# Mutations in a minibinder against Trichinella ENY2

The target is transcription and mRNA export factor ENY2 from Trichinella.

Target sequence: MSNRLTDNIEKRLIETGERERLTELLRSLLRSSNWAEKVREECLKIIKRDGIDGITVETVVTEILPTARRLVPESIKRQLLEQLQQFCEEETE

Starting binder: PPEASERPQAAYEKKFIKRLRRIIKRAALKAGAKDGAGDTYGEDEEEEEEEEEDEWELEQFEAEEIIEEALEEVARRLEDD

Predicted structure:
């Protein structure tokens, strides 16, 4: 058992259907913000920056992973945190 | 340690990287790069569907990552109390 509290919360999210609902909500929010398009644009920037002859797929992947996470709008992360906190508080009360 | 997680995080990263590789290869082709192949044969209508699938899968994977990060943050806040 690595993290009992996280495992408990996730189990309850799954049992109530909330994990699937939140996943769909987040995907919809990411789509509305054009996140995947922005990730693709960043890939193009790296390719043009280093030149086609100067890159490898591995190098671009290594740089894009943290960039893709940074491109997620902070408001999306904040909105999710608020809903999870409310979920946990409602179960306590 | 990332090993403390019982979830198969490595499997999700592998899927994310696989889709990224396809997006990167597609972008390099559009920029005129033809590494290794030399000539390109027609991969027309299937490529458009794969691009949309790749974007949907990226969004799905990132949504799952965001949830995992939020779960860890909420658990951290609850432990402080």
């Amino acid at each position: 058992m690595s993290n009992r509290l996280t495992d408990n919360i996730e189990k309850r999210l799954i049992e109530t259907g909330e994990r699937e609902r939140l996943t769909e909500l987040l995907r919809s929010l990411l789509r509305s913000s054009n996140w995947a398009e922005k990730v693709r644009e960043e890939c193009l920037k790296i390719i043009k920056r280093d030149g086609i002859d100067g890159i490898t797929v591995e190098t671009v992947v290594t740089e894009i992973l943290p960039t893709a996470r940074r491109l997620v709008p902070e408001s999306i992360k904040r909105q999710l945190l608020e809903q999870l906190q409310q979920f946990c508080e409602e179960e306590t009360e | 340690p990332p090993e403390a997680s019982e979830r198969p995080q490595a499997a999700y990263e592998k899927k994310f990287i696989k889709r990224l590789r396809r997006i990167i290869k597609r972008a390099a082709l559009k920029a005129g790069a033809k590494d290794g192949a030399g000539d390109t044969y027609g991969e027309d209508e299937e490529e458009e569907e794969e691009e949309e699938e790749d974007e949907w899968e990226l969004e799905q994977f990132e949504a799952e990552e965001i949830i995992e990060e939020a779960l860890e943050e909420v658990a951290r806040r609850l432990e402080d109390d």

Every structure and every effect on binding described here is predicted by computation rather than measured.

## The binder's N terminus and second helix

The first mutant changes the binder's glutamate 6 to arginine, alanine 33 to arginine and arginine 77 to glutamine. Only Arg77 has a steady partner, hydrogen bonding to the target's Gln85. No effect on affinity is expected, and the starting design is retained. Gln77 keeps that hydrogen bond, which apparently needs no positive charge, and neither new arginine engages the target.

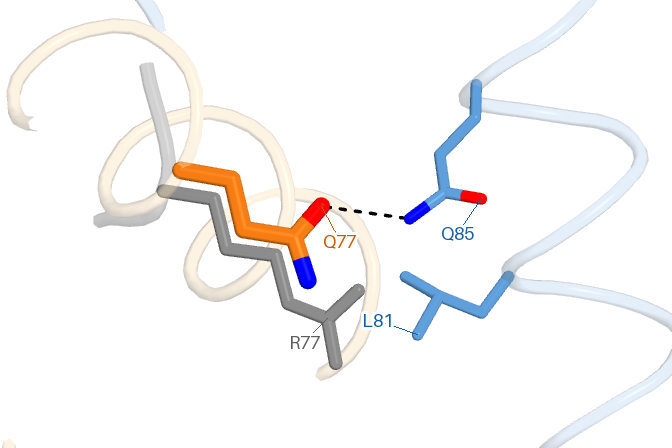
Arginine 77 to glutamine, with the old side chain in gray, the new one in orange and the target's Leu81 and Gln85 in blue. In every panel, a dashed line is a polar contact in that particular model; the text counts only contacts that most of the models share.

The next mutant changes proline 1 to serine, at a terminal position with no stable target contact. The mutation is predicted to be favorable for binding, and this becomes the best design so far. Ser1 has no consistent partner in this model either, so local contacts do not explain the gain. Elsewhere, the binder's Arg21 and Glu68 form salt bridges with the target's Glu58 and Arg19, respectively, although Glu68 also approaches the like-charged target Glu10.

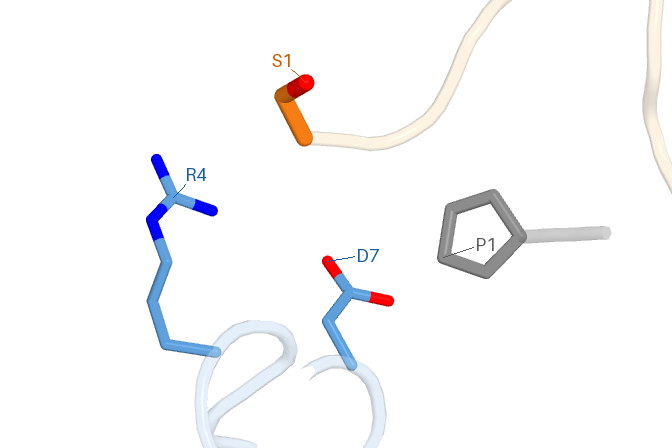
Proline 1 to serine near the target's Arg4 and Asp7, with the old binder laid onto the new pose.

Proline 8 to arginine, glutamate 65 to tyrosine and leucine 71 to phenylalanine are introduced together. Pro8 is unengaged, Glu65 lies against the target's Arg69, and Leu71 contacts the target's Ile9, Glu10, Leu13 and Leu84. The set amounts to a predicted upgrade to binding, and all three mutations are carried forward with Ser1. Arg8 forms a salt bridge with the target's Glu10, Tyr65 adds a hydrogen bond to Arg69, and Phe71 exchanges Leu13 for Cys88. Better polar pairing and a fuller hydrophobic patch may both contribute, but their shares cannot be separated.

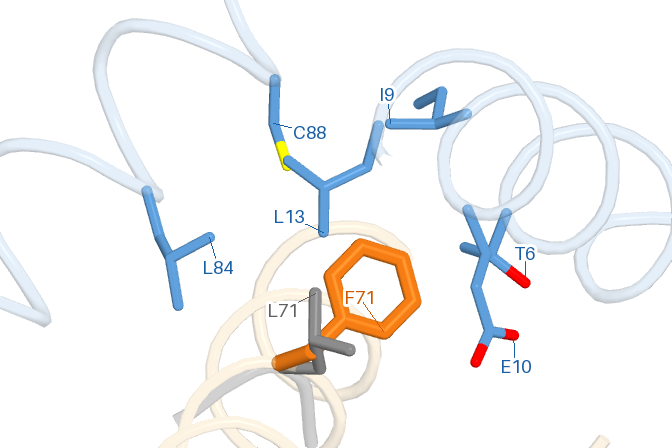
Leucine 71 to phenylalanine among the target's Ile9, Glu10, Leu13, Leu84 and Cys88.

## Hydrophobic patches along both helices

Isoleucine 24 to phenylalanine alters a first-helix residue nestled among the target's Cys43, Val57, Val60 and Val61. If it is introduced, binding is predicted to weaken greatly, so Ile24 stays. The ring keeps Cys43 and Val60 and reaches Ile47, Ile55 and Ile64, but leaves Val57 and Val61. This pocket probably suits a compact, branched side chain, and extra hydrophobic bulk does not make up for a poorer fit.

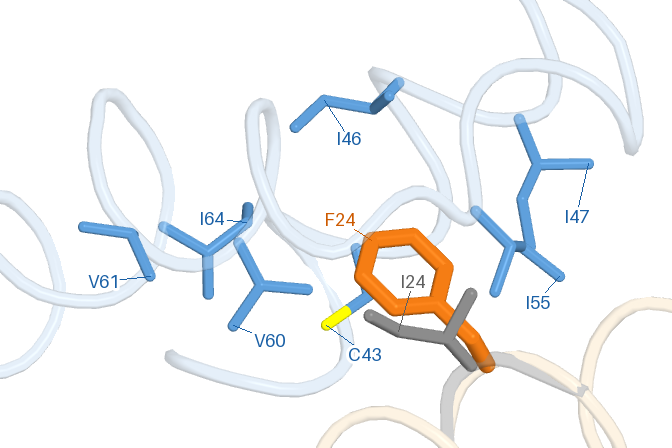
Isoleucine 24 to phenylalanine with the target's Cys43, Ile47, Ile55, Val60, Val61 and Ile64.

Another mutant combines glutamate 13 to aspartate, tyrosine 65 to tryptophan and phenylalanine 71 to serine. Glu13 and Tyr65 both bond to the target's Arg69, while Phe71 covers the patch around its Ile9 and Leu84. The combination sharply reduces predicted binding and is discarded. Asp13 preserves the salt bridge, but Trp65 loses the hydrogen bond, and Ser71 touches only the target's Glu10. Uncovering the hydrophobic patch is a plausible cause, though it is not tested alone.

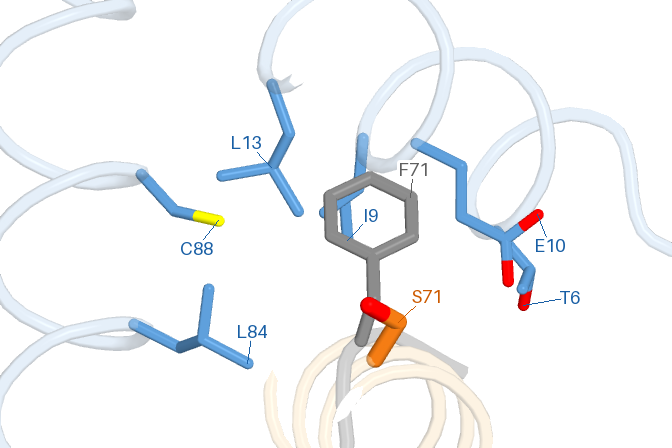
Phenylalanine 71 to serine beside the target's Ile9, Glu10, Leu84 and Cys88.

Tryptophan 56 to glutamate replaces a second-helix ring that rests against the target's Arg27. In the calculations, it appears neutral for binding and is not retained. Glu56 instead forms a salt bridge with the target's Arg31, as does the binder's Glu59. Charge pairing may offset the lost contact with Arg27, suggesting that this basic edge accepts either chemistry.

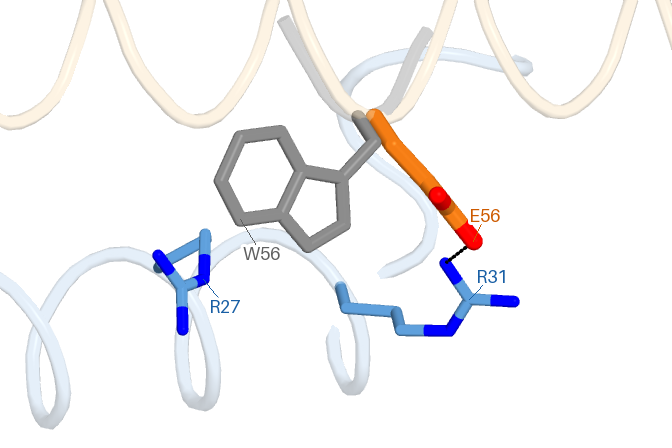
Tryptophan 56 to glutamate beside the target's Arg27 and Arg31.

The following mutant carries alanine 28 to phenylalanine, isoleucine 66 to methionine and leucine 78 to arginine. Ala28 grazes the target's Ile47 and Ile52, Ile66 contacts its Leu26 and Val72, and Leu78 meets its Cys88. The expected effect on affinity is negligible, and none is kept. Phe28 spreads across the target from Ile47 to Val60, Met66 adds Leu80, and Arg78 adds a hydrogen bond to Thr92. The binder's Leu20 and Ile67 meanwhile lose the target's Val61 and Leu80, respectively, which may cancel the gains.

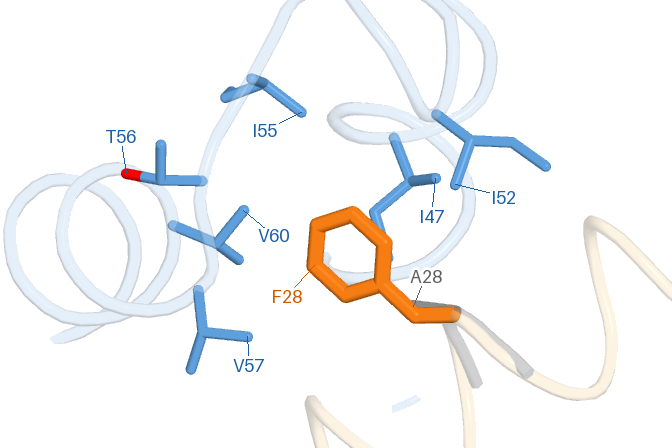
Alanine 28 to phenylalanine with the target's Ile47, Ile52, Ile55, Thr56, Val57 and Val60.

Leucine 20 to isoleucine, isoleucine 67 to phenylalanine and phenylalanine 71 to leucine rearrange the hydrophobic face. On the target, Leu20 contacts Val61 and Ile64, Ile67 sits near Leu22, Leu26 and Leu80, and Phe71 spans Ile9 to Cys88. The set is predicted to be unfavorable for binding and is dropped. Ile20 loses Val61, and Leu71 loses Leu84 and Cys88, while Phe67 extends to Leu13 and Leu84. A ring at 67 may be a poor substitute for one at 71, although the mutation at 20 could also be responsible.

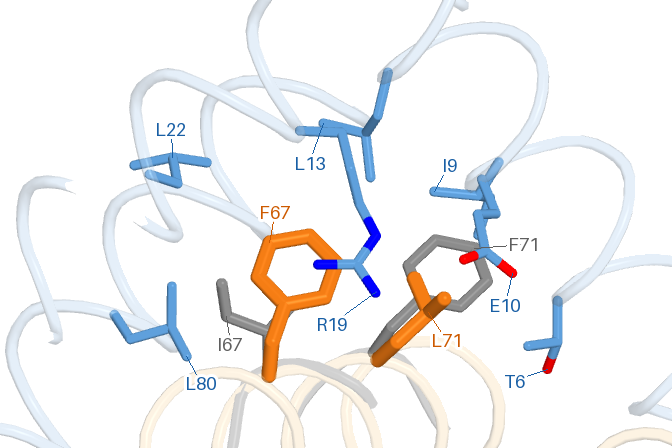
Isoleucine 67 to phenylalanine and phenylalanine 71 to leucine near the target's Ile9, Leu13, Leu22 and Leu80.

## The far end of the first helix and the central contacts

Lysine 30 to glutamine removes a charge from a residue with no lasting target contact in the best design so far. It can be regarded as neutral for predicted binding, and Lys30 remains. Gln30 is equally unengaged, which probably explains the indifference.

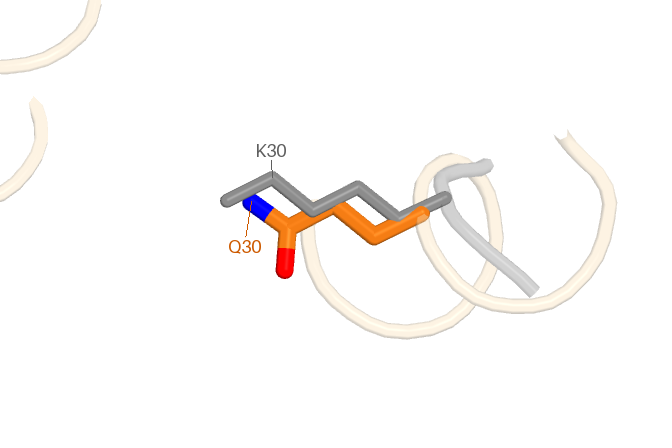
Lysine 30 to glutamine, with no target residue close enough to be drawn.

The next combination is alanine 28 to glutamine, glutamate 59 to tyrosine and alanine 70 to glutamine. Ala28 skims the target's Ile47 and Ile52, and Ala70 touches its Leu80. Glu59 lies along the target's Arg31, Trp35 and Ala36 and forms a salt bridge with Arg27. With these mutations, binding is expected to weaken, so they are set aside. Gln28 and Tyr59 hydrogen bond to the target backbone at Ile55 and Ala36, respectively, and Gln70 still meets Leu80. Those bonds may not repay the lost salt bridge or the placement of polar amides beside hydrophobic residues.

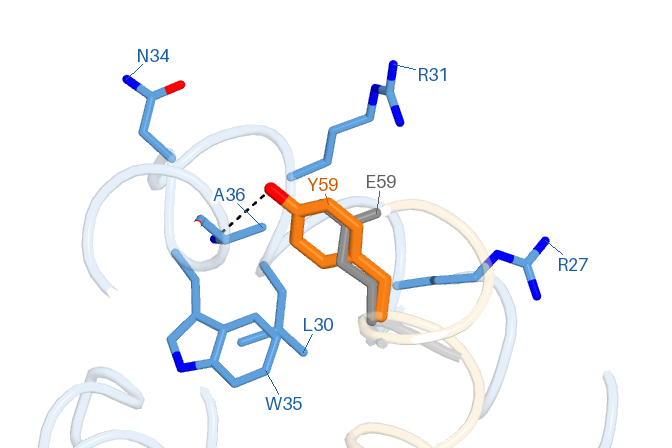
Glutamate 59 to tyrosine with the target's Arg27, Leu30, Arg31, Trp35 and Ala36.

Alanine 27 to isoleucine enlarges a residue that contacts the target's Leu44. It essentially leaves predicted binding as it was and is not adopted. Ile27 also reaches the target's Ile47, so there seems to be room here but little reward for filling it.

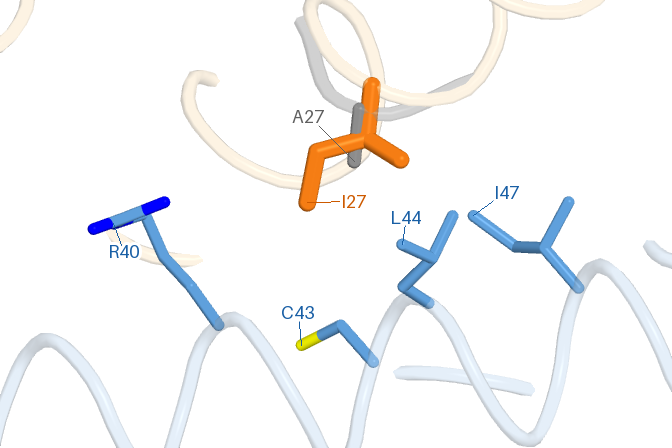
Alanine 27 to isoleucine near the target's Cys43, Leu44 and Ile47.

One helical turn along, alanine 31 to leucine replaces a side chain that only brushes the target's Ile47 and Ile52. The modelled effect on binding appears neutral, and Ala31 stays. Leu31 lies against the target's Leu44, Ile47 and Lys48. As at position 27, the added surface may be too peripheral to matter.

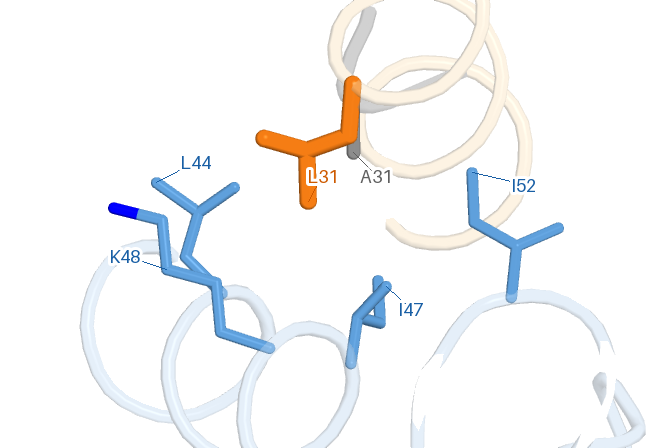
Alanine 31 to leucine with the target's Leu44, Ile47, Lys48 and Ile52.

## Acidic positions and their neighbors

Glutamate 62 to aspartate shortens a side chain that lies against the target's Leu30, Trp35 and Val72 and forms a salt bridge with its Arg69. The expected effect on affinity is strongly detrimental, and Glu62 is retained. The mutant yields no reliable model of the complex, so its contacts cannot be described. Since the charge is unchanged, glutamate's extra methylene is probably needed to cover the hydrophobic residues while reaching the arginine. Aspartate's lower helix propensity may also count.

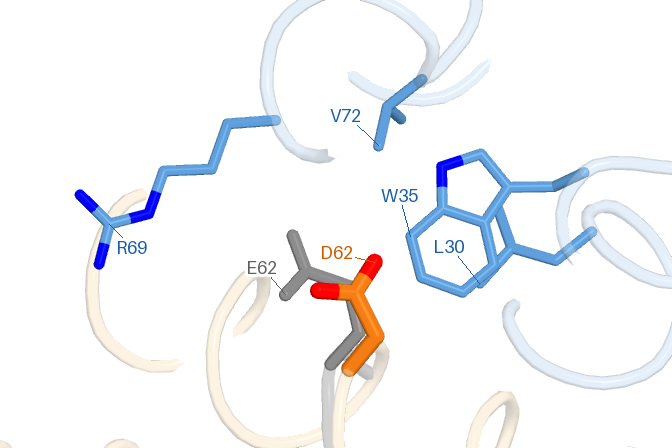
Glutamate 62 to aspartate with the target's Leu30, Trp35, Arg69 and Val72.

Glutamate 51 to threonine is combined with isoleucine 66 to methionine and isoleucine 67 to valine. Glu51 pairs with the target's Arg40, Ile66 contacts its Leu26 and Val72, and Ile67 touches its Arg19, Leu22, Thr23, Leu26 and Leu80. The set is computed to be neutral for binding and is not carried forward. Thr51 gives up the salt bridge and Val67 retains only Leu22, while Met66 picks up Leu80. Methionine may partly compensate for the smaller valine, and the binder's Glu55 still offers Arg40 an acidic partner.

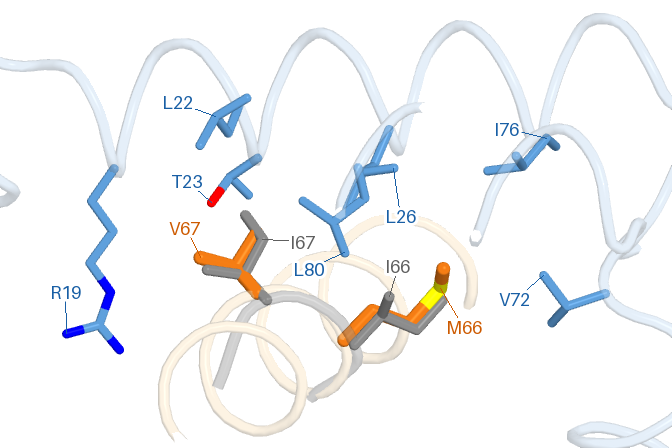
Isoleucine 67 to valine and isoleucine 66 to methionine near the target's Leu22, Leu26, Val72 and Leu80.

Glutamate 64 to tyrosine alters a residue in only marginal contact with the target's Arg19 and Thr23. It counts as a neutral mutation for predicted binding, leaving the best design so far unchanged. Tyr64 settles against Thr23 while the binder's Ile67 loses Arg19, perhaps an even exchange at the rim.

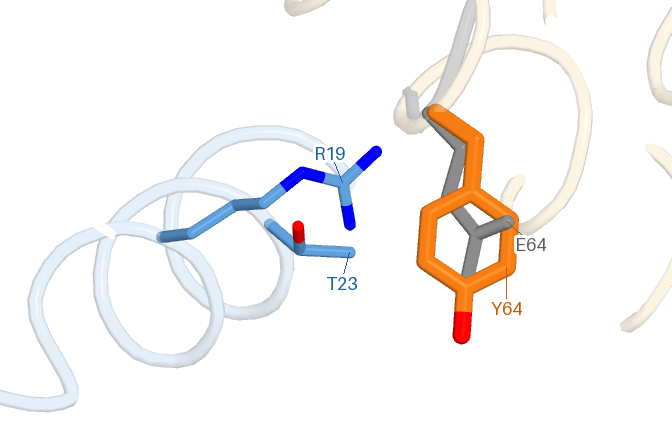
Glutamate 64 to tyrosine beside the target's Arg19 and Thr23.

A further mutant carries serine 1 to arginine, isoleucine 24 to tryptophan and glutamate 64 to aspartate. In the best design so far, Ser1 makes a backbone hydrogen bond with the target's Asp7, Ile24 occupies the valine-lined pocket, and Glu64 grazes the target's Arg19. If all three are introduced, predicted binding falls steeply, and the mutant is discarded. Arg1 has no stable partner, Asp64 gains a salt bridge with Arg19, and Trp24 loses the target's Val57, Val60 and Val61. Given the result with phenylalanine alone, the oversized ring at 24 is the likeliest cause.

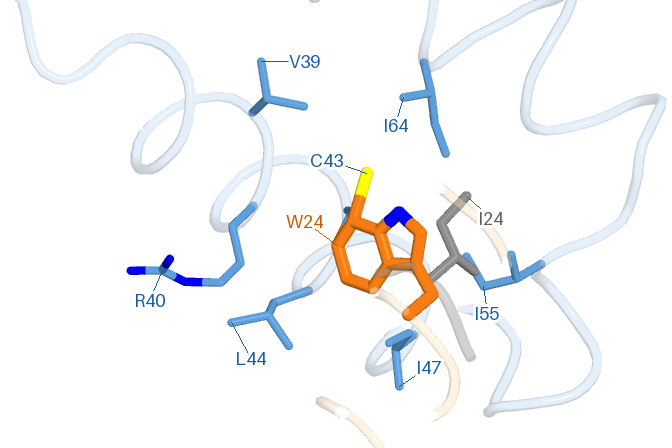
Isoleucine 24 to tryptophan near the target's Cys43, Ile47, Ile55 and Ile64.

Glutamine 60 to glutamate, tyrosine 65 to glutamine and alanine 75 to tyrosine are made together. The original residues contact the target's Arg27, Arg69 and Thr6, respectively. The combination reduces predicted binding and is not kept. Glu60 and Gln65 scarcely reach their arginines, while Tyr75 adds a hydrogen bond to the backbone of Thr6. Loosening both arginine contacts probably outweighs that bond, though no mutation is isolated.

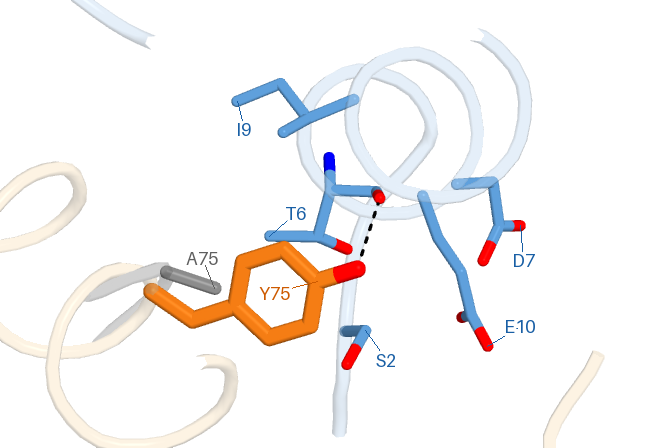
Alanine 75 to tyrosine with the target's Ser2, Thr6, Asp7, Ile9 and Glu10.

## The complete interface

The best design overall carries proline 1 to serine, proline 8 to arginine, glutamate 65 to tyrosine and leucine 71 to phenylalanine. It is predicted to bind far better than the starting design, and its interface is modelled with confidence.

Final binder: SPEASERRQAAYEKKFIKRLRRIIKRAALKAGAKDGAGDTYGEDEEEEEEEEEDEWELEQFEAEYIIEEAFEEVARRLEDD

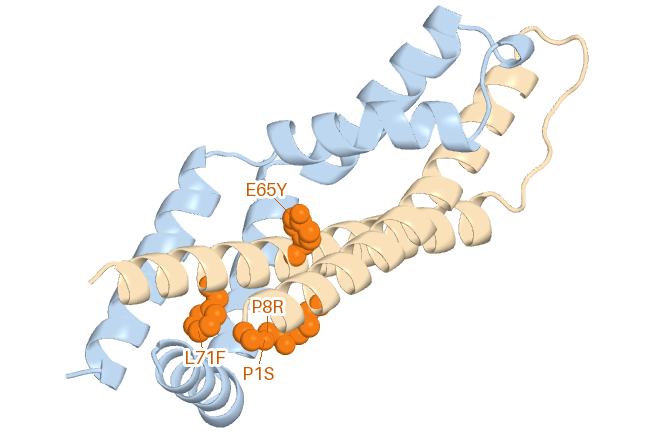
The final complex, with the target in pale blue, the binder in pale orange and the side chains that differ from the start as orange spheres.

The predictions favor two helices with closely fitted hydrophobic side chains. On the first, the binder's Phe16, Ile17, Leu20 and Ile24 cover the target's Trp35 and its surface from Val57 to Leu65, with compact isoleucine preferred over aromatic rings at 24. On the second, aliphatic residues at 66 and 67 meet the target's Leu26 and its neighbors. Phenylalanine at 71 appears to suit the target's Ile9, Leu84 and Cys88, although it is only ever changed alongside other residues.

Among polar positions, the clearest predicted requirement is glutamate at binder position 62, long enough to lie along the target's Trp35 and pair with its Arg69. With less certainty, the predictions favor tyrosine at 65 for the same arginine, glutamate at 59 for the target's Arg27, and arginine at 8 for its Glu10. Serine is preferred to proline at position 1, for reasons that remain unclear.

The changes to avoid, according to the models, are a large ring at 24, a shorter acid at 62 and probably a small polar residue at 71. Added bulk at binder positions 27, 31 or 64 creates contacts but brings no predicted gain.